User: The target is a bacterial YlxR domain-containing protein, with this sequence: MTQETGARQRRKGPRPKHVPMRTCVVCRTKDAKRTFVRIVRTPQGTVEIDPTGKKNGRGAYLCTRFACWERAASGPALDRALRVEVTEEARQALRHYADVHFRRDDEGASH

The starting design is an 81-residue minibinder: SMYFKTIEEVLDYLYELLDEIKSGKMSDWNEIEDEFEFVKNQIELFGSKEAMREFEEIFDRVFEAYRKAVKQGVPISEVLQ

The predicted pose of the binder on its target:
Amino acid sequence: MTQETGARQRRKGPRPKHVPMRTCVVCRTKDAKRTFVRIVRTPQGTVEIDPTGKKNGRGAYLCTRFACWERAASGPALDRALRVEVTEEARQALRHYADVHFRRDDEGASH
Amino acid sequence: SMYFKTIEEVLDYLYELLDEIKSGKMSDWNEIEDEFEFVKNQIELFGSKEAMREFEEIFDRVFEAYRKAVKQGVPISEVLQ
């Protein structure tokens, strides 16, 4: 906080209990944090996939839908959320992770 | 869900978080990020552009202090003013 000298009322008592929530940067679904995969901008400025949520840094979150990962890898959602240019190396890591962990949305054409 | 009746209560909560970080009562980055996301979601419910701008400025300041603290190997409370 900047040391503002406003007349803001200070709260007393315990903080409200809440479940940590996040929003998918692509589809904007809101849900409990643990249902998403975290993408982190580390304090060193690298963009990394953080499945355990243990890496320090600024987080952006993706749900488990393959299409959201494709859009994240090809579009500006992560760049905007993390305030960094996402490198091609990081974009390729996102595509690879989605290929390994999630079902493709276009598989509905069952043969 | 709404946890506050007014945007002023949300901002009061935000400044309490900032004070806890400055004093070292809250030092875990995962907890800090969770609490800041909670505040952001509450501001979104009220739709105040001014409060959102204030929130973003404060969070940017906290994140930059965090980056310095990690680089120096010290608690964030030693860096954040």

What site does it cover?

Expert: A strongly basic surface, including a target loop around R15, P16 and H18, strand residues R22, R38 and R58, and loops at P43 and N56. The binder meets it with three helices and its N-terminal loop. All structures and outcomes here are computed predictions, not measurements.

User: The first round swaps in E16Y and D60Y. Is binding up, down or flat?

Expert: Flat, by prediction, so the start remains the running best. In helix 1, Y16 trades a salt bridge with target R11 for packing against R15. In helix 3, Y60 gives up salt bridges to target R58 and R83. Those charge pairs appear dispensable here, unless the new packing offsets their loss.

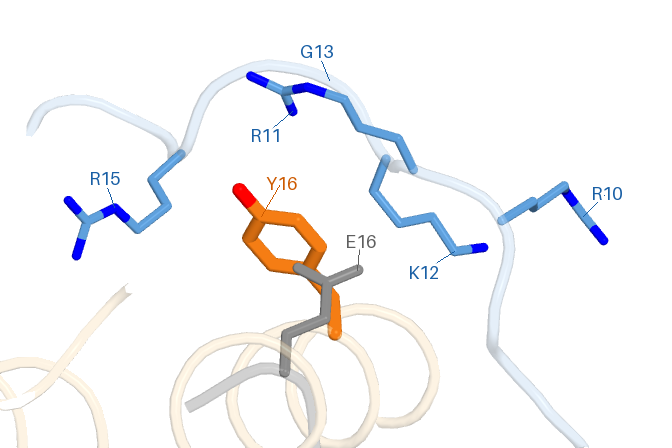
E16Y near target R11 and R15, with the old side chain gray, the new one orange and target residues blue. The close-ups each come from a single predicted structure, whose polar contacts are dashed; the text counts only contacts that most of the models share.

User: Are Y13D, E33D and D60P expected to enhance or reduce affinity?

Expert: They are expected to reduce it sharply, and no reliable bound arrangement emerges. Binder Y13 lay against target R11, R15 and P16, while E33 in helix 2 engaged target R22, R38, G59 and Y61. Proline may also distort helix 3, but the effects cannot be separated.

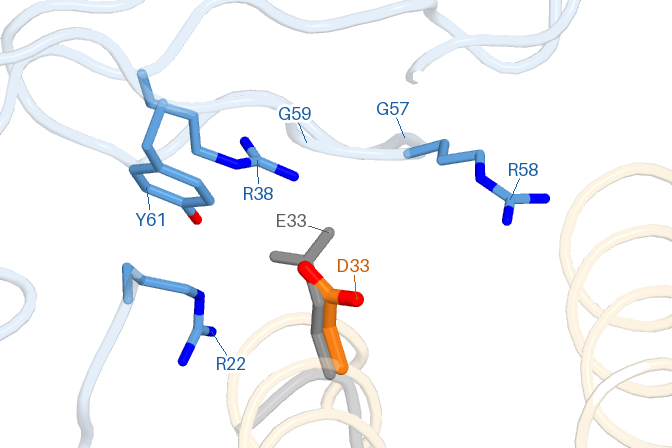
E33D laid onto the earlier pose, near target R22, R38 and Y61.

User: With N41G and F63M, should we expect improvement?

Expert: No, expect no meaningful change. Glycine in helix 2 drops a hydrogen bond to target K30, and methionine in helix 3 keeps the contact with target R58 but not G57. Added packing elsewhere, including binder Y66 against target G57, may compensate.

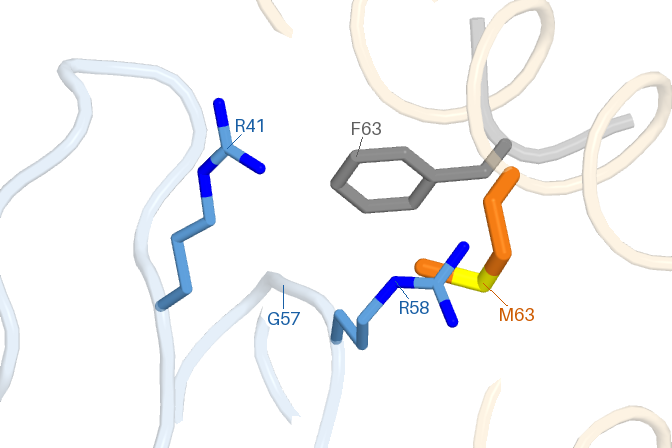
F63M beside target R41, G57 and R58.

User: Are Y3W and E20I likely to make the binder stickier?

Expert: No, predicted binding is unchanged. In the binder's opening loop, the larger ring keeps target P16 and H18 and adds K17, while I20 in helix 1 forfeits a salt bridge to target R15. The effects may cancel, or both may be small.

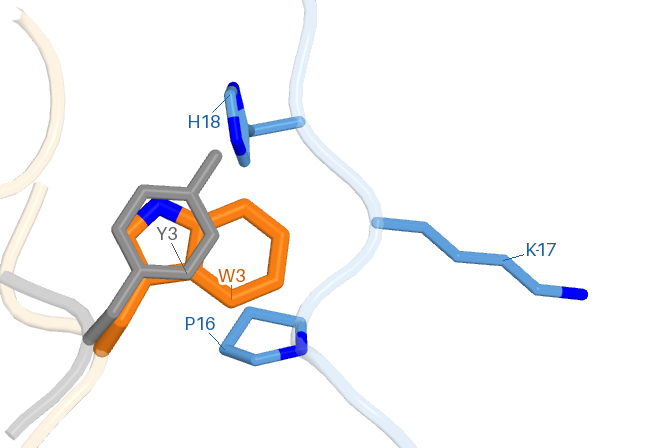
Y3W beside target P16, K17 and H18.

User: Do F38W and D60N render the binder more or less effective?

Expert: Less effective, the predictions say. W38 in helix 2 touches target P16 as well as H18, and N60 loses the salt bridges to target R58 and R83. Binder E33 also loses its hydrogen bond to target Y61, and binder V70 leaves target P43. Since losing D60 is tolerated in the first round, the bulky tryptophan may be shifting the fit.

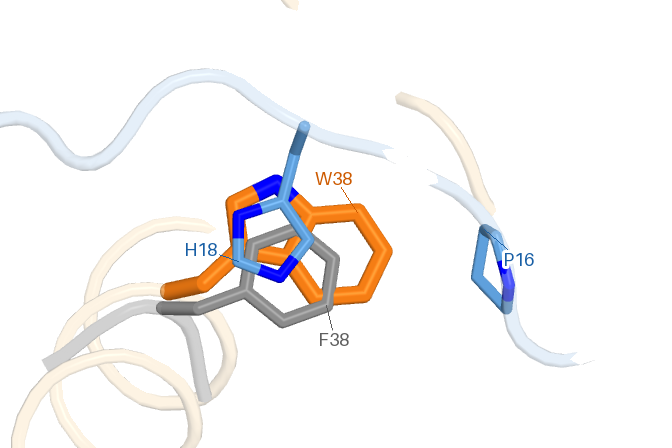
F38W beside target P16 and H18.

User: Real talk, are E35R, F59K and R61L good or bad news?

Expert: Bad news: modelled binding suffers greatly, and the binder's placement becomes uncertain. Binder E35 hydrogen-bonded to target H18 and binder F59 rested on target R58, while position 61 had no lasting contact. New positive charges facing so basic a surface plausibly cause repulsion.

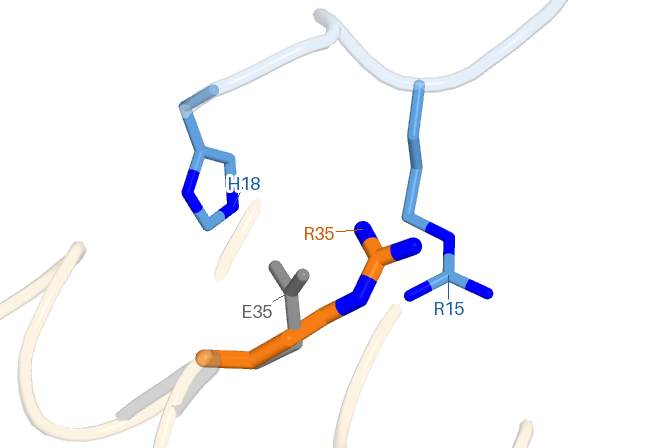
E35R laid onto the earlier pose, near target R15 and H18.

User: Up, down or flat for S27D, K40A, N41H and Y66F?

Expert: Predicted binding goes down. Binder positions 27 and 40 make no steady contact before or after. H41 leans on target K30 instead of hydrogen-bonding to it, and F66 in helix 3 still touches target N56 but loses its hydrogen bond. The missing hydroxyl is a reasonable suspect, though it is not tested alone.

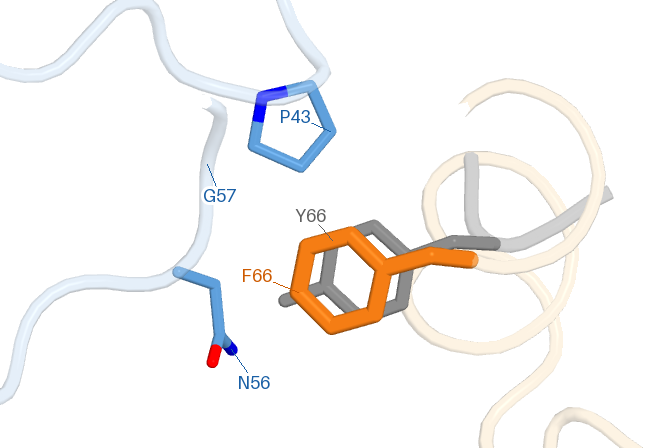
Y66F beside target P43, N56 and G57.

User: Is E33D with E44R expected to be enhancing or reducing?

Expert: Expected to be neither. The shorter D33 keeps only the salt bridge to target R38. Further along helix 2, R44 hydrogen-bonds to target T23 but sits near the like-charged R28. A shorter acid at 33 is thus tolerable in this pairing, which points toward Y13D or D60P in the second round.

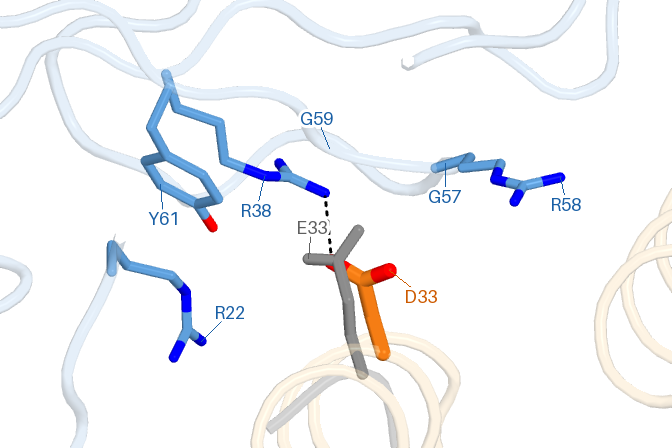
E33D among target R22, R38, G59 and Y61.

User: If we introduce E37M and F59Y, should the binder improve?

Expert: Yes, a large improvement is expected, and this becomes the running best. Both positions keep their partners: M37 in helix 2 lies against target R22, and Y59 in helix 3 against target R58. Methionine may suit the hydrocarbon stretch of arginine's side chain. Elsewhere, binder E44 gains a salt bridge to target R28 and binder F63 reaches target R41, while binder E33 loses its bridge to target R22. These mixed shifts don't fully explain the gain.

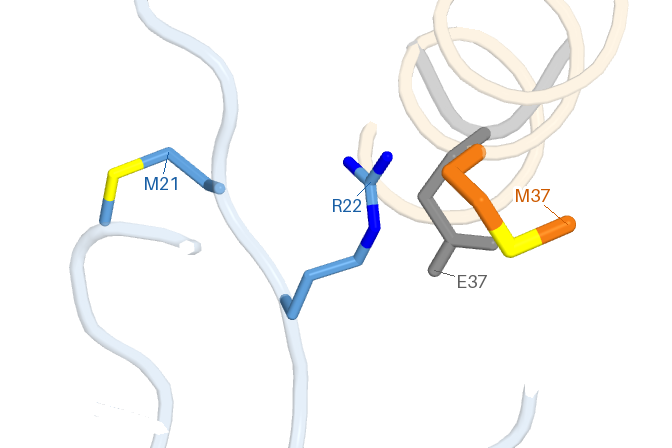
E37M beside target M21 and R22.

User: On that design, are F4Y, D34N, D60E and F63Y likely to make it stickier?

Expert: No, it is predicted to be far less sticky, with no dependable docking. Binder F4 only grazed the target, but D34 formed salt bridges with target R22 and K33, which asparagine cannot. D60E lengthens the acid facing target R58 and R83, and F63Y adds a hydroxyl near target R41, G57 and R58. Any of these could contribute.

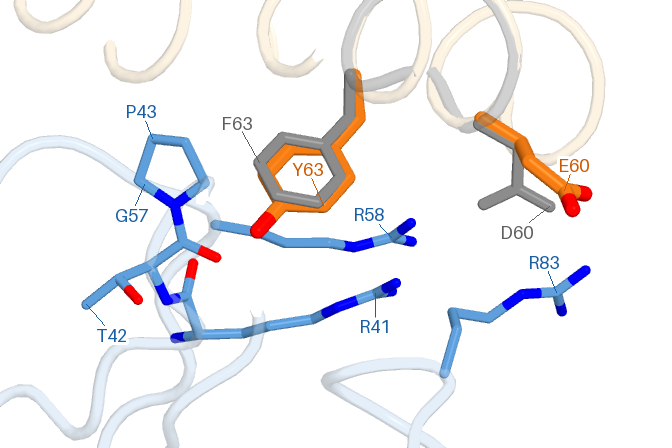
F63Y and D60E laid onto the earlier pose, near target R41, R58 and R83.

User: Do M2N, N30H, N41H and F63W make it more or less effective?

Expert: More effective, as modelled, and all four carry into the running best. Position 30 in helix 2 previously just brushed a target loop; histidine now hydrogen-bonds to that loop's N56 and the backbone of K54 and K55. W63 covers the same target residues as phenylalanine with a broader ring, H41 settles against target K30, and N2 has no steady partner. The new hydrogen bonds are an appealing explanation, but no swap is isolated.

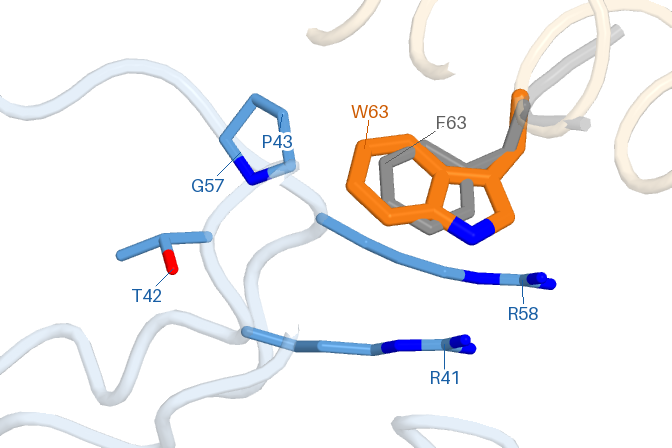
F63W beside target R41, P43, G57 and R58.

User: Real talk, what's the news on L11S, H30N, E33R and F38R?

Expert: Computed binding suffers badly, leaving no trustworthy complex. Binder L11 hardly met the target, but H30N removes the histidine that held the loop. One new arginine replaces the acid paired with target R22 and R38, and the other replaces the ring on target P16 and H18. Charge repulsion probably contributes.

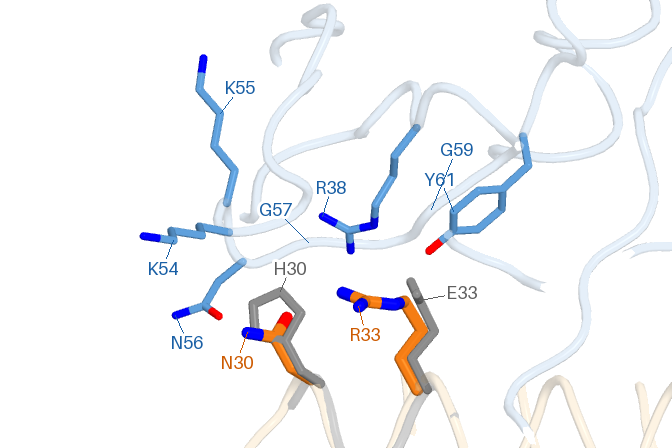
E33R and H30N laid onto the earlier pose, near target R38, K54, N56 and Y61.

User: Y15W, E20V and W63Y: up, down or flat?

Expert: Far down in the prediction, with the binding mode unresolved. Binder Y15 touched target R8, binder E20 paired with target R15, and binder W63 covered target R41, G57 and R58. Losing E20 is tolerated in the fourth round, whereas tyrosine at 63 again accompanies a collapse. Its hydroxyl may fit poorly, though Y15W could also be responsible.

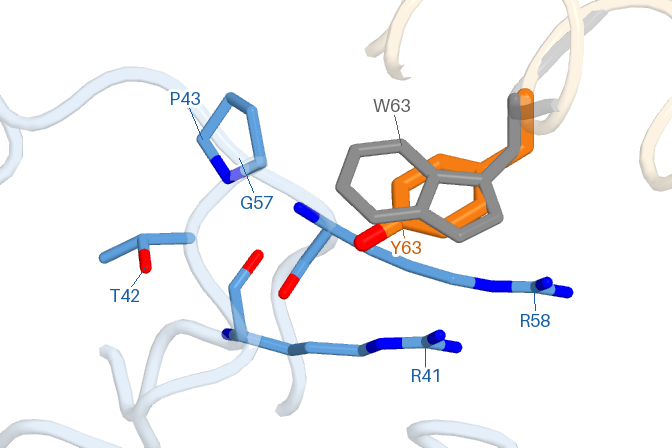
W63Y laid onto the earlier pose, near target R41, G57 and R58.

User: Should E57K, R67A and K71R enhance or reduce affinity?

Expert: They are expected to enhance it, and these helix 3 swaps join the running best. A67 keeps the contact with target P43 while removing a positive charge beside target R41. R71 adds a hydrogen bond to the P43 backbone where lysine had no steady contact, and position 57 stays unengaged. Relieved repulsion and the new bond may both help.

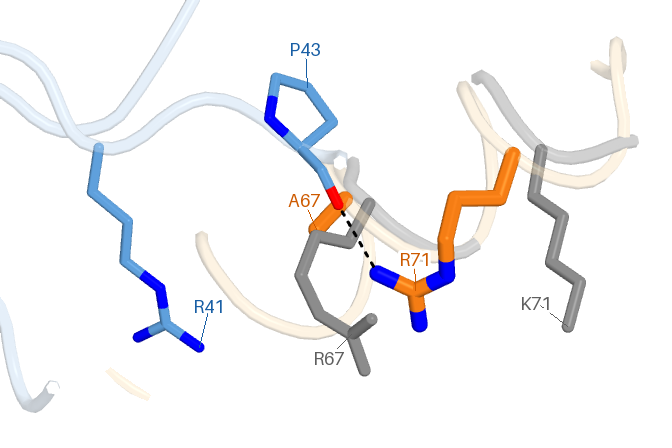
R67A and K71R beside target R41 and P43.

User: Should we expect improvement from Y13M, E33Q, F38W and E44Q?

Expert: No, expect a steep decline. Q33 retains hydrogen bonding to target R38 and G59 but loses the salt bridges and the contact with target Y61. Q44 loses a bridge to target K30, M13 exchanges target P16 for R11, and W38 keeps its partners. Neutralizing acids against this basic surface is a likely cost, and tryptophan at 38 is again suspect.

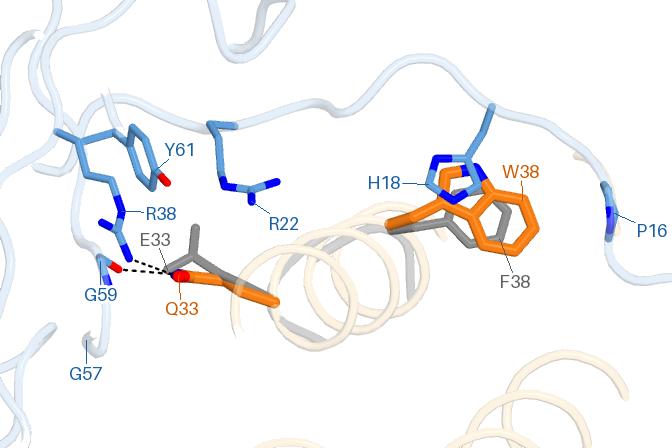
E33Q and F38W near target P16, H18, R22, R38 and Y61.

User: Are M37E, Y59F, W63F and A67R likely to make it stickier?

Expert: No, far less sticky by prediction. Positions 37 and 59 still touch target R22 and R58, but F63 lacks the reach to target T42 and P43 that tryptophan has in the running best. R67 hydrogen-bonds to the P43 backbone yet restores the like charge beside target R41. These reversions support the earlier swaps as a group.

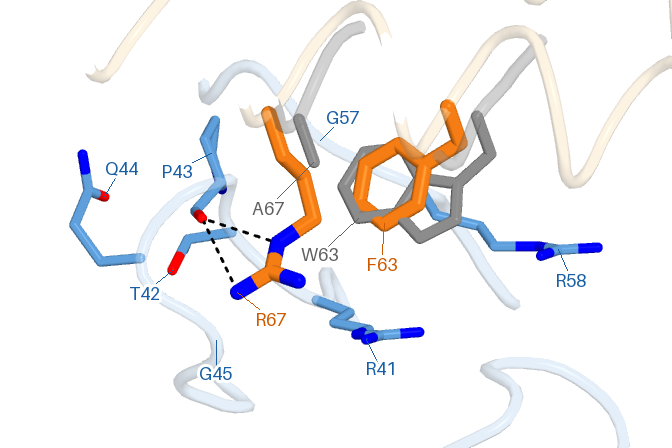
W63F and A67R near target R41, T42, P43 and R58.

User: Which design is best overall?

Expert: The one carrying M2N, N30H, E37M, N41H, E57K, F59Y, F63W, R67A and K71R. It is predicted to bind far better than the start, with a confidently modelled interface.

Its sequence is: SNYFKTIEEVLDYLYELLDEIKSGKMSDWHEIEDEFMFVKHQIELFGSKEAMREFEKIYDRVWEAYAKAVRQGVPISEVLQ

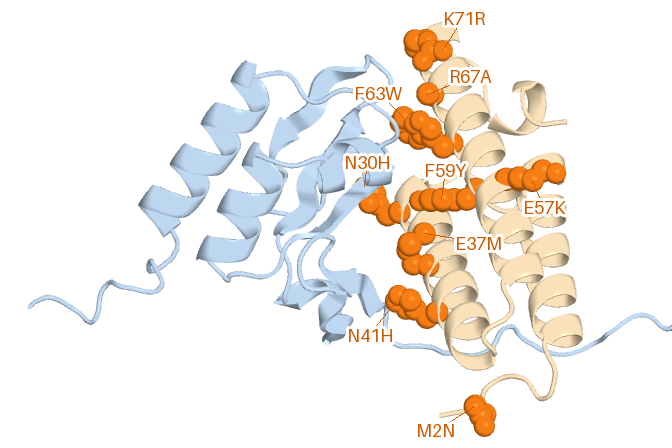
The final complex, with the target pale blue, the binder pale orange and side chains that differ from the start as orange spheres.

User: What does this target want from a binder?

Expert: The predictions favor acids facing its basic residues, combined with packing along its arginines. On helix 2, that means E33 and D34 near target R22, R38 and K33, methionine at 37 against target R22, and histidine at 30 bonding to the target's K54 to N56 loop. Binder aromatics Y3, Y13 and F38 cover the loop around target P16.

On helix 3, they favor Y59 on target R58, a broad W63 spanning target R41 to P43 and R58, and Y66 bonding to target N56. A small residue at 67 and a long hydrogen-bond donor at 71 suit target P43.

They disfavor positive charge at binder positions 33, 35, 38, 59 and 67, neutral amides at 33 and 34, tryptophan at 38, tyrosine at 63 and proline within helix 3. Because the swaps come in groups, each single-position preference remains an inference.